# Side-chain replacements in a nanobody designed against an Hpt domain protein

Target, an Hpt domain protein from Rhodobacterales: MIDWDRVQELRDEIGVEDFDEVVELFLDEVEEAIARLRAAPELSTLEADLHFLKGSALNLGFETFSQLCQAGEAASAAGKAATVDLSAILNAFADSKVAFEQKLAAA

Starting binder, a nanobody (VHH) of 122 residues: QVQLQESGGGLVQAGGSLRLSCAKSGRPYSLLAYGWFRQAPGKEREFVAAISWIGGKTNYADSVKGRFTILRDKGMNTAYLQMNSLEPEDTAVYYCAADPGLYVSENEFYFWGQGTQVTVSS

Backbone model:
């Protein structure tokens, strides 16, 4: 679900303060995007939205969520945005966020 | 959506310098990698330089190493290309590109600017 080696590698490379800033930025921006997609998905921008979500998710090792975003991005690029399973993407983010926050709290 | 706008292009004598800027606007997606590409008439677009937020890691095409420097400001909204010792062969349209991923390869930038012309005369 989450690549914890990637998470630790990033934290070591950029330091705790910058890492905390990236986490906060990711959660703020991704939560806003998720809420928009849940409430009023816009197929004409879905490729770009999923590309953003994929890239942001990979920065923090959200591997499962990013893979689903990548699949949706590819489908959208191929003119098949209507086939994207948004529910699966949104559920994967919710599960990944819980796991991520639980491990950070335990540290 | 995210918009990238290049500026700072123009006409310059060989041996001169220019600084290009790339400003991000539109949707507030944070972009953590920036790159510069160029396309001369009749040629394919080629990679020039890239910078990522991780440690300010930079990468340059061999043809510009030592002459060009890519920079970014602290806010993740602006990238620069400092071009020194310009040669006529540097004449091209220069494009800014950016991506939210920190580990983006040269061929994976998603967001692109419209380009700015750089002309280096003898």
């Amino acid at each position: 679900m989450i690549d914890w080696d990637r998470v630790q590698e990033l934290r070591d490379e950029i330091g705790v303060e910058d890492f905390d800033e990236v986490v906060e930025l990711f959660l703020d921006e991704v939560e806003e995007a998720i809420a928009r997609l849940r409430a009023a998905p816009e197929l004409s921008t879905l490729e770009a939205d999923l590309h953003f979500l994929k890239g942001s998710a990979l920065n923090l090792g959200f591997e499962t969520f990013s893979q689903l975003c990548q699949a949706g991005e590819a489908a959208s690029a191929a003119g098949k945005a209507a086939t994207v399973d948004l529910s699966a993407i949104l559920n994967a983010f919710a599960d990944s966020k819980v796991a991520f926050e639980q491990k950070l709290a335990a540290a | 959506q995210v918009q990238l706008q290049e500026s700072g292009g123009g006409l310059v004598q060989a041996g001169g310098s220019l600084r290009l800027s790339c400003a991000k606007s539109g949707r507030p997606y944070s972009l953590l990698a920036y790159g510069w590409f160029r396309q001369a008439p009749g040629k394919e677009r080629e990679f020039v330089a890239a910078i990522s937020w991780i440690g300010g890691k930079t990468n340059y095409a061999d043809s510009v190493k030592g002459r060009f420097t890519i920079l970014r400001d602290k806010g993740m909204n602006t990238a620069y290309l400092q071009m020194n010792s310009l040669e006529p062969e540097d004449t091209a349209v220069y494009y800014c590109a950016a991506d939210p991923g920190l580990y983006v390869s040269e061929n994976e930038f998603y967001f692109w600017g419209q380009g700015t012309q750089v002309t280096v005369s003898s």

The site was a largely helical surface that combined acidic residues with a patch around target A48, H51 and F52. At the start, the binder's CDR1 met target E29, R36, D49 and F52, and its CDR2 rested against target I14. CDR3 covered the patch and reached target R6, E47 and N59.

All structures and binding effects were computed predictions, and experiments might show otherwise. Numbering ran sequentially along each chain, with no antibody scheme, and residues belong to the binder unless assigned to the target. Each candidate was made from, and compared with, the best design up to that point, termed the parent sequence.

## 1. S30→R

As a result of S30→R, predicted affinity fell. In CDR1, S30 had hydrogen-bonded to target E29 through both backbone and side chain. Arginine could in principle pair with that glutamate, but no reliable pose emerged, so a poor fit of the longer side chain was only an inference.

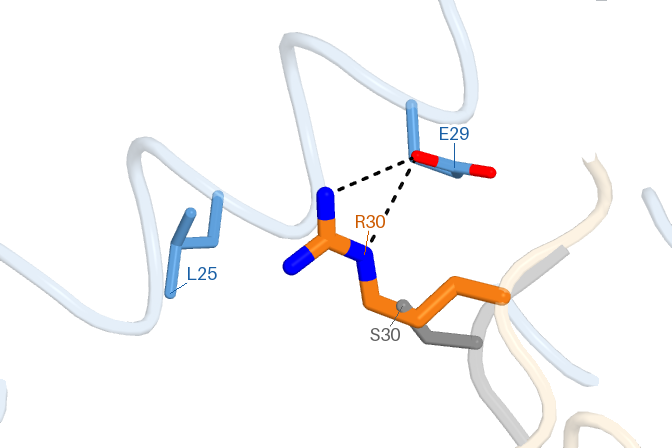
S30→R near target L25 and E29, with the old side chain in gray, the new one in orange and target residues in blue. Only one of the repeated predictions is pictured each time, with dashes for its possible hydrogen bonds; the discussion ignores those that don't recur across predictions.

## 2. Y110→T

Following Y110→T, the complex was predicted to be less stable. Y110 in CDR3 had lain against target E47, A48 and H51 and hydrogen-bonded to the backbone of target A48. The candidate could not be placed with confidence, but threonine was probably too short to cover that surface.

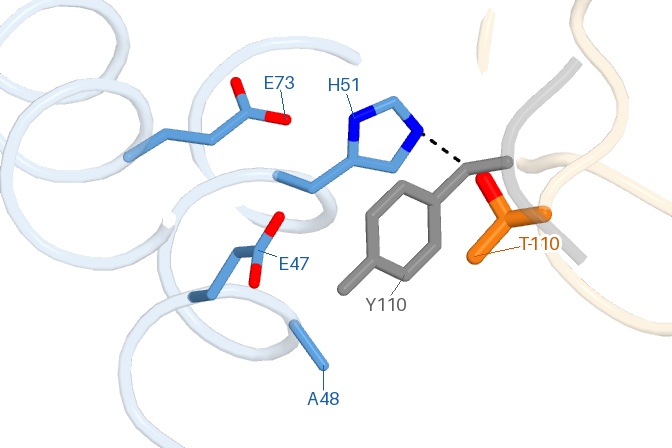
Y110→T near target E47, A48, H51 and E73.

## 3. S30→P + I54→L + P100→A + G101→N

The modelled affinity conferred by S30→P + I54→L + P100→A + G101→N trailed that of the parent sequence. P100 in CDR3 had nestled against target H51 and F52, with a backbone hydrogen bond to target N59, while G101 grazed target G55 and N59. Contacts with target E29 and I14 were also at stake, and with the pose uncertain, no single replacement could be blamed.

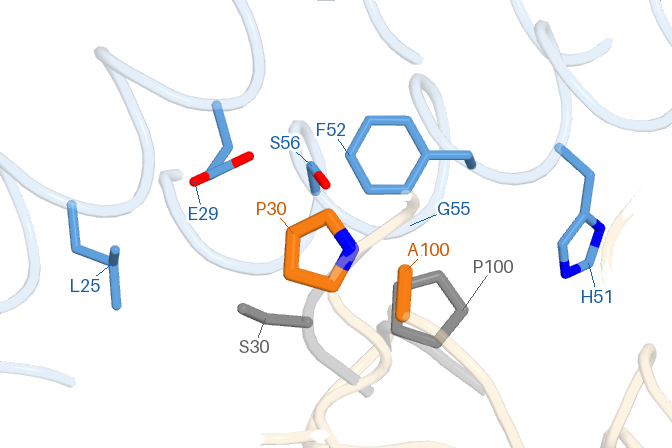
P100→A and S30→P near target L25, E29, H51, F52, G55 and S56.

## 4. Y110→H

Y110→H seemed to hurt predicted binding severely, and it yielded no dependable pose. Histidine is aromatic but smaller and more polar than tyrosine, which suggested that not every ring suited the surface at target E47, A48 and H51.

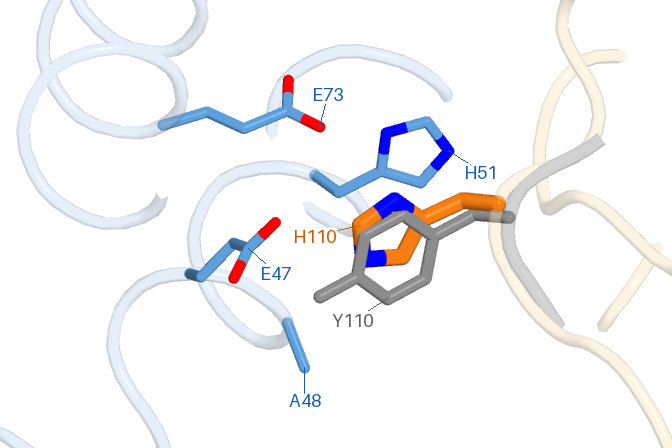
Y110→H beside target E47, A48, H51 and E73.

## 5. R27→F + W53→Y + G101→L + Y110→D

For this binder, R27→F + W53→Y + G101→L + Y110→D greatly hindered computed binding. The set removed both the charge behind R27's salt bridge to target D49 and the ring at 110. W53 had made no lasting contact and G101 only faint ones. The geometry remained unresolved, and the effects could not be separated.

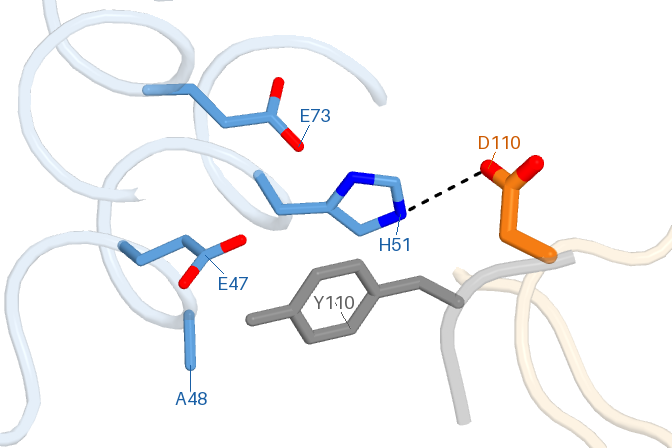
Y110→D beside target E47, A48, H51 and E73.

## 6. I54→L

As a result of I54→L, the expected affinity dropped. I54 in CDR2 had made a nonpolar contact with target I14. Leucine has the same size but branches differently, so shape may have mattered, although no trustworthy pose confirmed this.

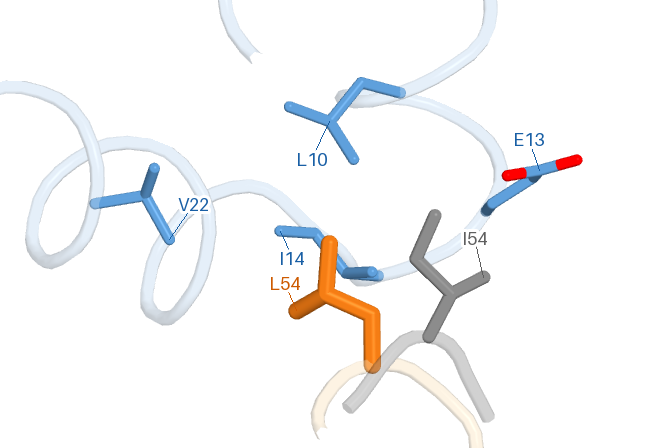
I54→L laid onto the parent sequence's pose, with target L10, E13, I14 and V22.

## 7. S30→P

Following S30→P, the modelled complex was less stable, and its arrangement was uncertain. Proline lacks serine's hydroxyl and backbone NH, so it probably could not maintain the hydrogen bonds to target E29.

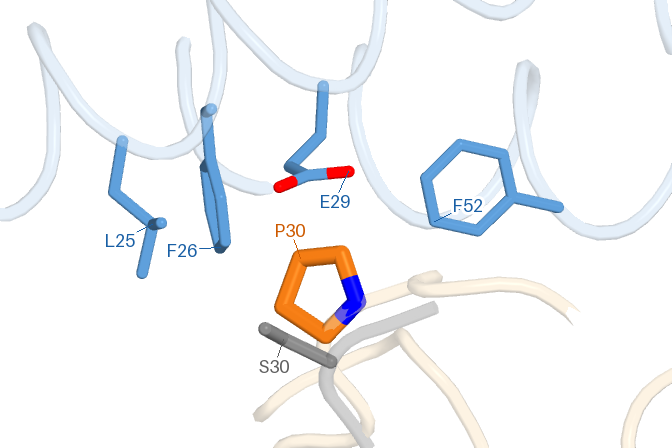
S30→P near target L25, F26, E29 and F52.

## 8. S52→N + G55→S + K57→R + L102→M

The predicted affinity conferred by S52→N + G55→S + K57→R + L102→M exceeded that of the parent sequence. None of the three CDR2 positions had previously held a steady contact. Now R57 formed a salt bridge with target E13, N52 brushed the same glutamate, and S55 lightly met target E13 and I14. In CDR3, M102 kept leucine's packing and backbone hydrogen bond with target N59 and also reached target L10.

Elsewhere, Q1 left target T45, and R27 lost both its bridge to target D49 and its proximity to the like-charged target R36. The new ion pair and methionine's flexible reach plausibly outweighed the losses, though neither was tested alone. This candidate became the parent sequence.

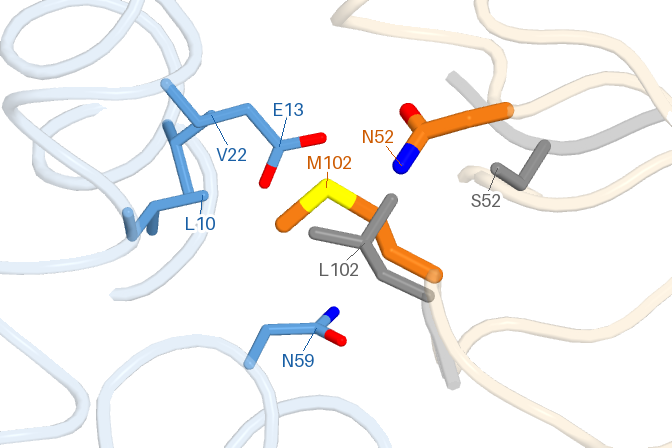
L102→M and S52→N near target L10, E13, V22 and N59.

## 9. P28→G + R57→Y + Y103→I + Y110→W

P28→G + R57→Y + Y103→I + Y110→W appeared to weaken predicted binding greatly. R57 and Y103 had both engaged target E13, and their replacements lacked the charge and hydroxyl involved. P28 had leaned on target R36, Y103 on target R6 and L10, and Y110 on target A48 and H51. Without a credible pose, the decisive change stayed unknown.

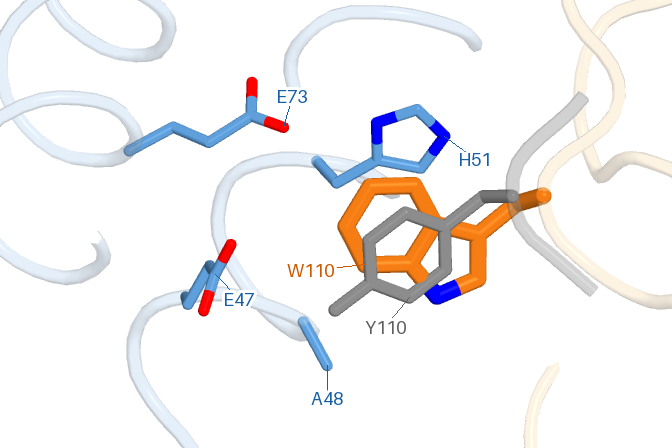
Y110→W near target E47, A48, H51 and E73.

## 10. Y29→P + N52→I + D99→E + Y103→E

For this binder, Y29→P + N52→I + D99→E + Y103→E strongly hindered modelled binding. Y29 had hydrogen-bonded to target D49 and rested on target F52, while D99 had hydrogen-bonded to target H51. Losing the ring at 29 or bringing E103 near the acidic target E13 could have contributed, but the placement was too uncertain to tell.

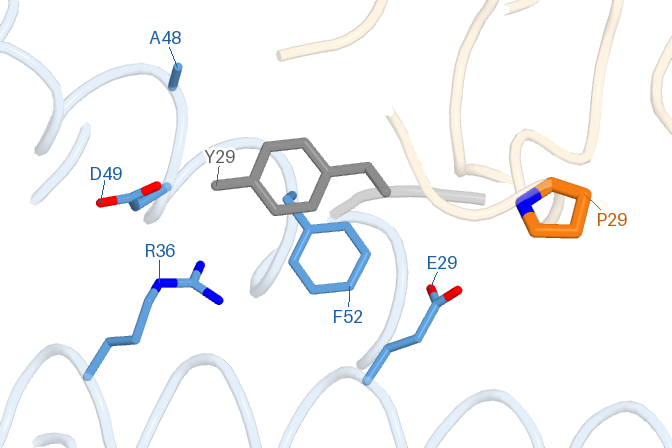
Y29→P laid onto the parent sequence's pose, with target E29, R36, A48, D49 and F52.

## 11. G101→D

As a result of G101→D, predicted affinity was gained. Glycine had only skimmed target G55 and N59, whereas aspartate settled against target G55, where the absence of a side chain leaves room on the helix. P100 also gained contact with that glycine, and R27 recovered its salt bridge to target D49, again near target R36. D101 showed no ion pair, so a closer fit was a likelier explanation than charge. The replacement was carried into the parent sequence.

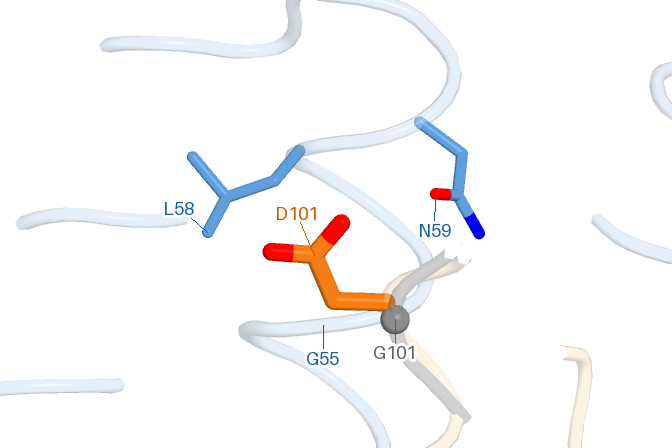
G101→D near target G55, L58 and N59.

## 12. R27→Y + S30→T + P100→K + E108→Q

Following R27→Y + S30→T + P100→K + E108→Q, the complex was computed to be far less stable, with no well-defined pose. Lysine may have fitted poorly where the compact P100 had met target H51, F52 and G55. However, the bonds from R27 to target D49 and from S30 to target E29 were also at risk. E108 had only grazed target H51.

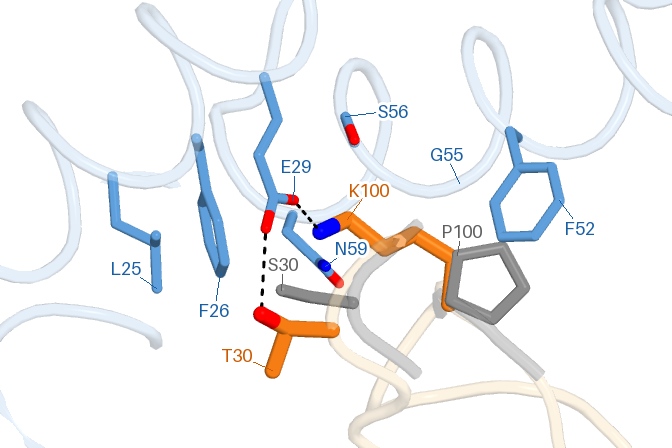
P100→K and S30→T near target L25, E29, F52, G55 and N59.

## 13. S30→P + P100→V + M102→I + Y103→H

The expected affinity conferred by S30→P + P100→V + M102→I + Y103→H fell far behind that of the parent sequence. S30→P had already been unfavorable alone. The other replacements altered a CDR3 stretch that ran from target H51 and F52, past target N59 and V22, to target R6, L10 and E13. No reliable structure showed which contacts survived.

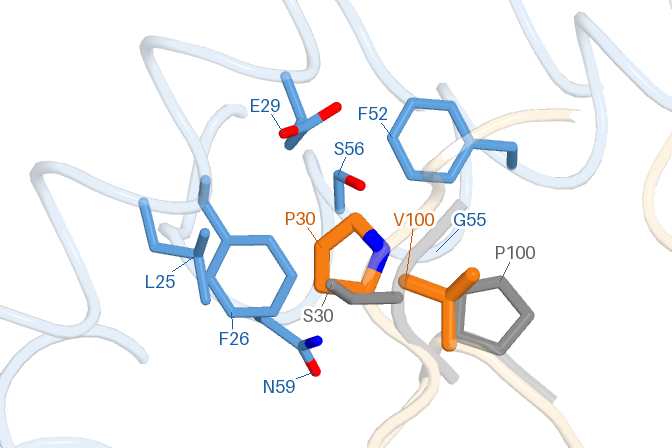
P100→V and S30→P near target L25, E29, F52, G55 and N59.

## 14. S30→R + D101→N + M102→I + Y110→F

S30→R + D101→N + M102→I + Y110→F seemed to hurt computed binding badly. R30 kept the backbone bond to target E29 and traded serine's side-chain hydrogen bond for packing and a salt bridge. N101 stayed against target G55, I102 retained target N59 but lost target V22, and F110 kept its packing without the hydrogen bond that Y110 now made to target E47. These modest changes did not readily explain so large a decline.

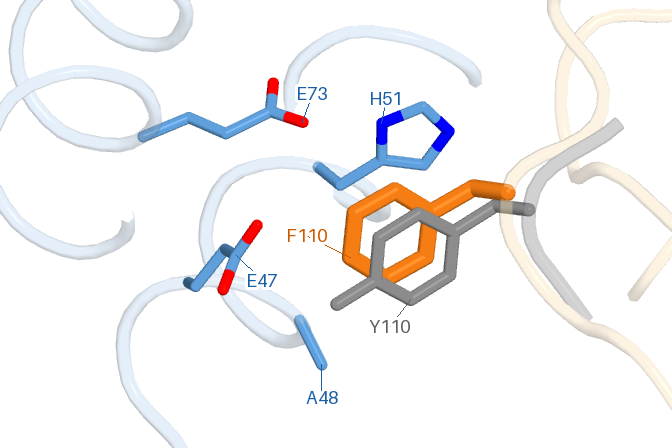
Y110→F near target E47, A48, H51 and E73.

## 15. S30→D

For this binder, S30→D was predicted to hinder binding greatly. The backbone hydrogen bond to target E29 persisted, but a carboxylate now faced that glutamate in place of a hydrogen-bond donor. P28 gained contact with target R36, while R27 lost its bridge to target D49. Charge repulsion that unsettled CDR1 was a reasonable interpretation.

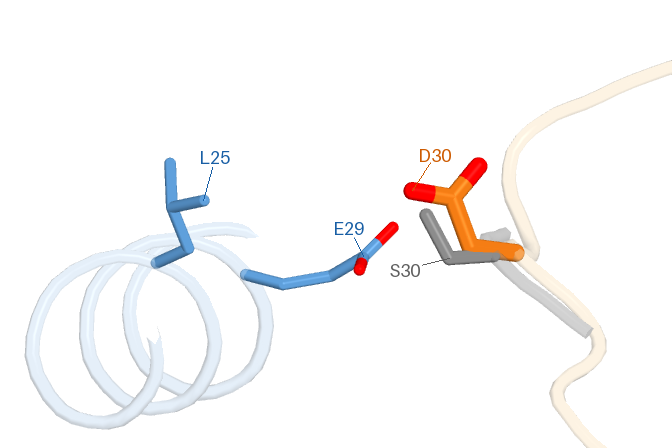
S30→D beside target L25 and E29.

## 16. F111→A

As a result of F111→A, modelled affinity declined. F111 in CDR3 had touched target A48 and H51 only lightly, and alanine made no persistent contact. R27 also lost its salt bridge and Y29 its packing with target D49, and D99 no longer pressed against target H51. The phenyl ring may therefore have supported other contact residues.

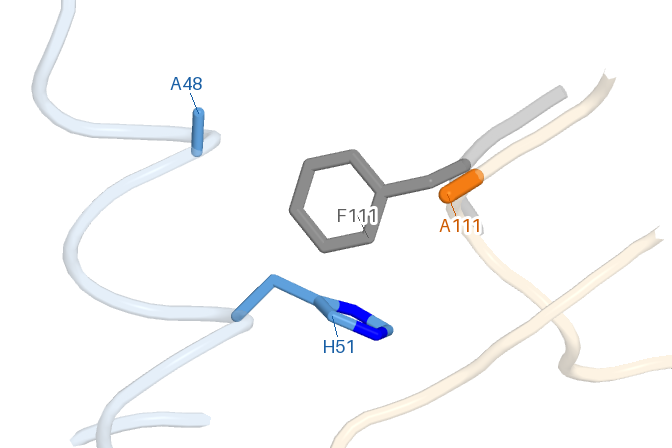
F111→A near target A48 and H51.

## 17. Y29→K + I54→V + Y110→R + F111→Y

Following Y29→K + I54→V + Y110→R + F111→Y, the predicted complex was much less stable. K29 lay against target E29, giving up tyrosine's hydrogen bonds to target R36 and D49 and its contact with target F52. V54 met target I14 instead of target D18 and V22, where I54 had come to sit. R110 bridged to target E47 but left target A48, and Y111 merely skimmed target F52. R27 also lost its salt bridge. The new ion pair apparently could not offset the combined losses.

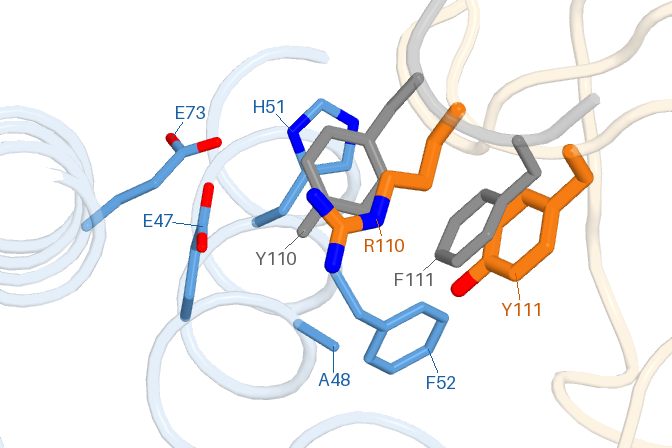
Y110→R and F111→Y near target E47, A48, H51, F52 and E73.

## 18. Y29→F + S30→A + I54→T + Y103→L

The computed affinity conferred by Y29→F + S30→A + I54→T + Y103→L trailed that of the parent sequence by a wide margin. Side-chain hydrogen bonds vanished from position 29 to target R36 and D49, from 30 to target E29, and from 103 to target E13, as did R27's salt bridge. T54 kept the contacts with target D18 and V22. New nonpolar contacts, including A30 with target L25 and P28 with target F52, seemed a poor substitute for the polar network.

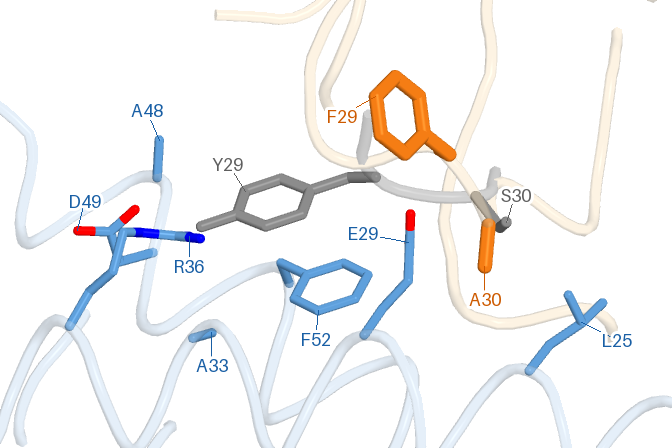
Y29→F and S30→A near target L25, E29, R36, D49 and F52.

## 19. Y110→F

Y110→F seemed to matter little for predicted binding, and the parent sequence was retained. Phenylalanine still covered target E47, A48 and H51, losing only the hydrogen bond to target E47. Taken with the threonine and histidine results, this suggested that the benzene ring mattered more than the hydroxyl. It also implied that Y110→F alone did not account for the decline in candidate 14.

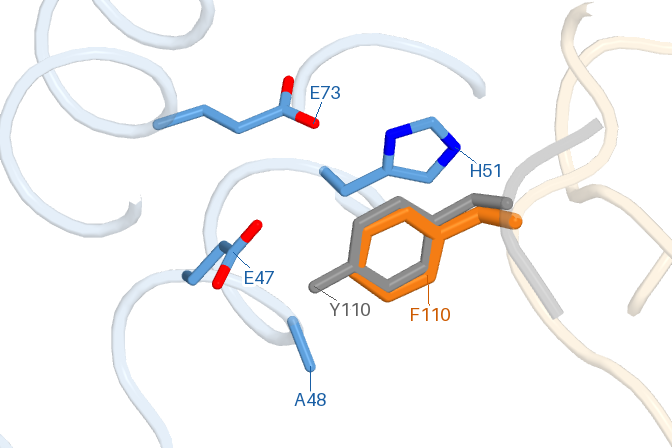
Y110→F beside target E47, A48, H51 and E73.

## The resulting design and the target's preferences

The best design was candidate 11, which carried S52→N + G55→S + K57→R + G101→D + L102→M relative to the start. It was predicted to bind far better than the starting binder, with moderate confidence in the modelled interface.

Final sequence: QVQLQESGGGLVQAGGSLRLSCAKSGRPYSLLAYGWFRQAPGKEREFVAAINWISGRTNYADSVKGRFTILRDKGMNTAYLQMNSLEPEDTAVYYCAADPDMYVSENEFYFWGQGTQVTVSS

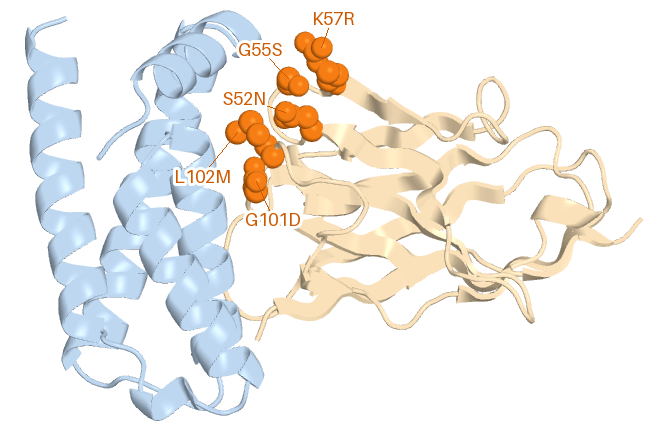
The whole final complex, with the target in pale blue, the binder in pale orange and side chains that differ from the start as orange spheres.

In CDR3, the predictions favored a close fit around target H51, F52, G55 and N59, supplied by D99, P100, D101 and M102, with aspartate preferred to glycine at 101. They also favored tyrosine or phenylalanine at 110 and a supporting phenyl ring at 111. In CDR1, the small hydrogen-bond donor S30 suited target E29, and in CDR2 isoleucine was preferred to leucine at 54. Support for R27 and Y29 at target D49, for R57 and Y103 at target E13, and for D99, P100 and M102 came only from contacts and combined replacements.

The predictions disfavored arginine, proline and especially aspartate at 30, threonine or histidine at 110, and alanine at 111. Overall, they favored preserving the aromatic packing and the hydrogen bonds to target E13, E29 and D49, since candidates that gave these up fared poorly even when they gained a salt bridge or nonpolar contacts elsewhere.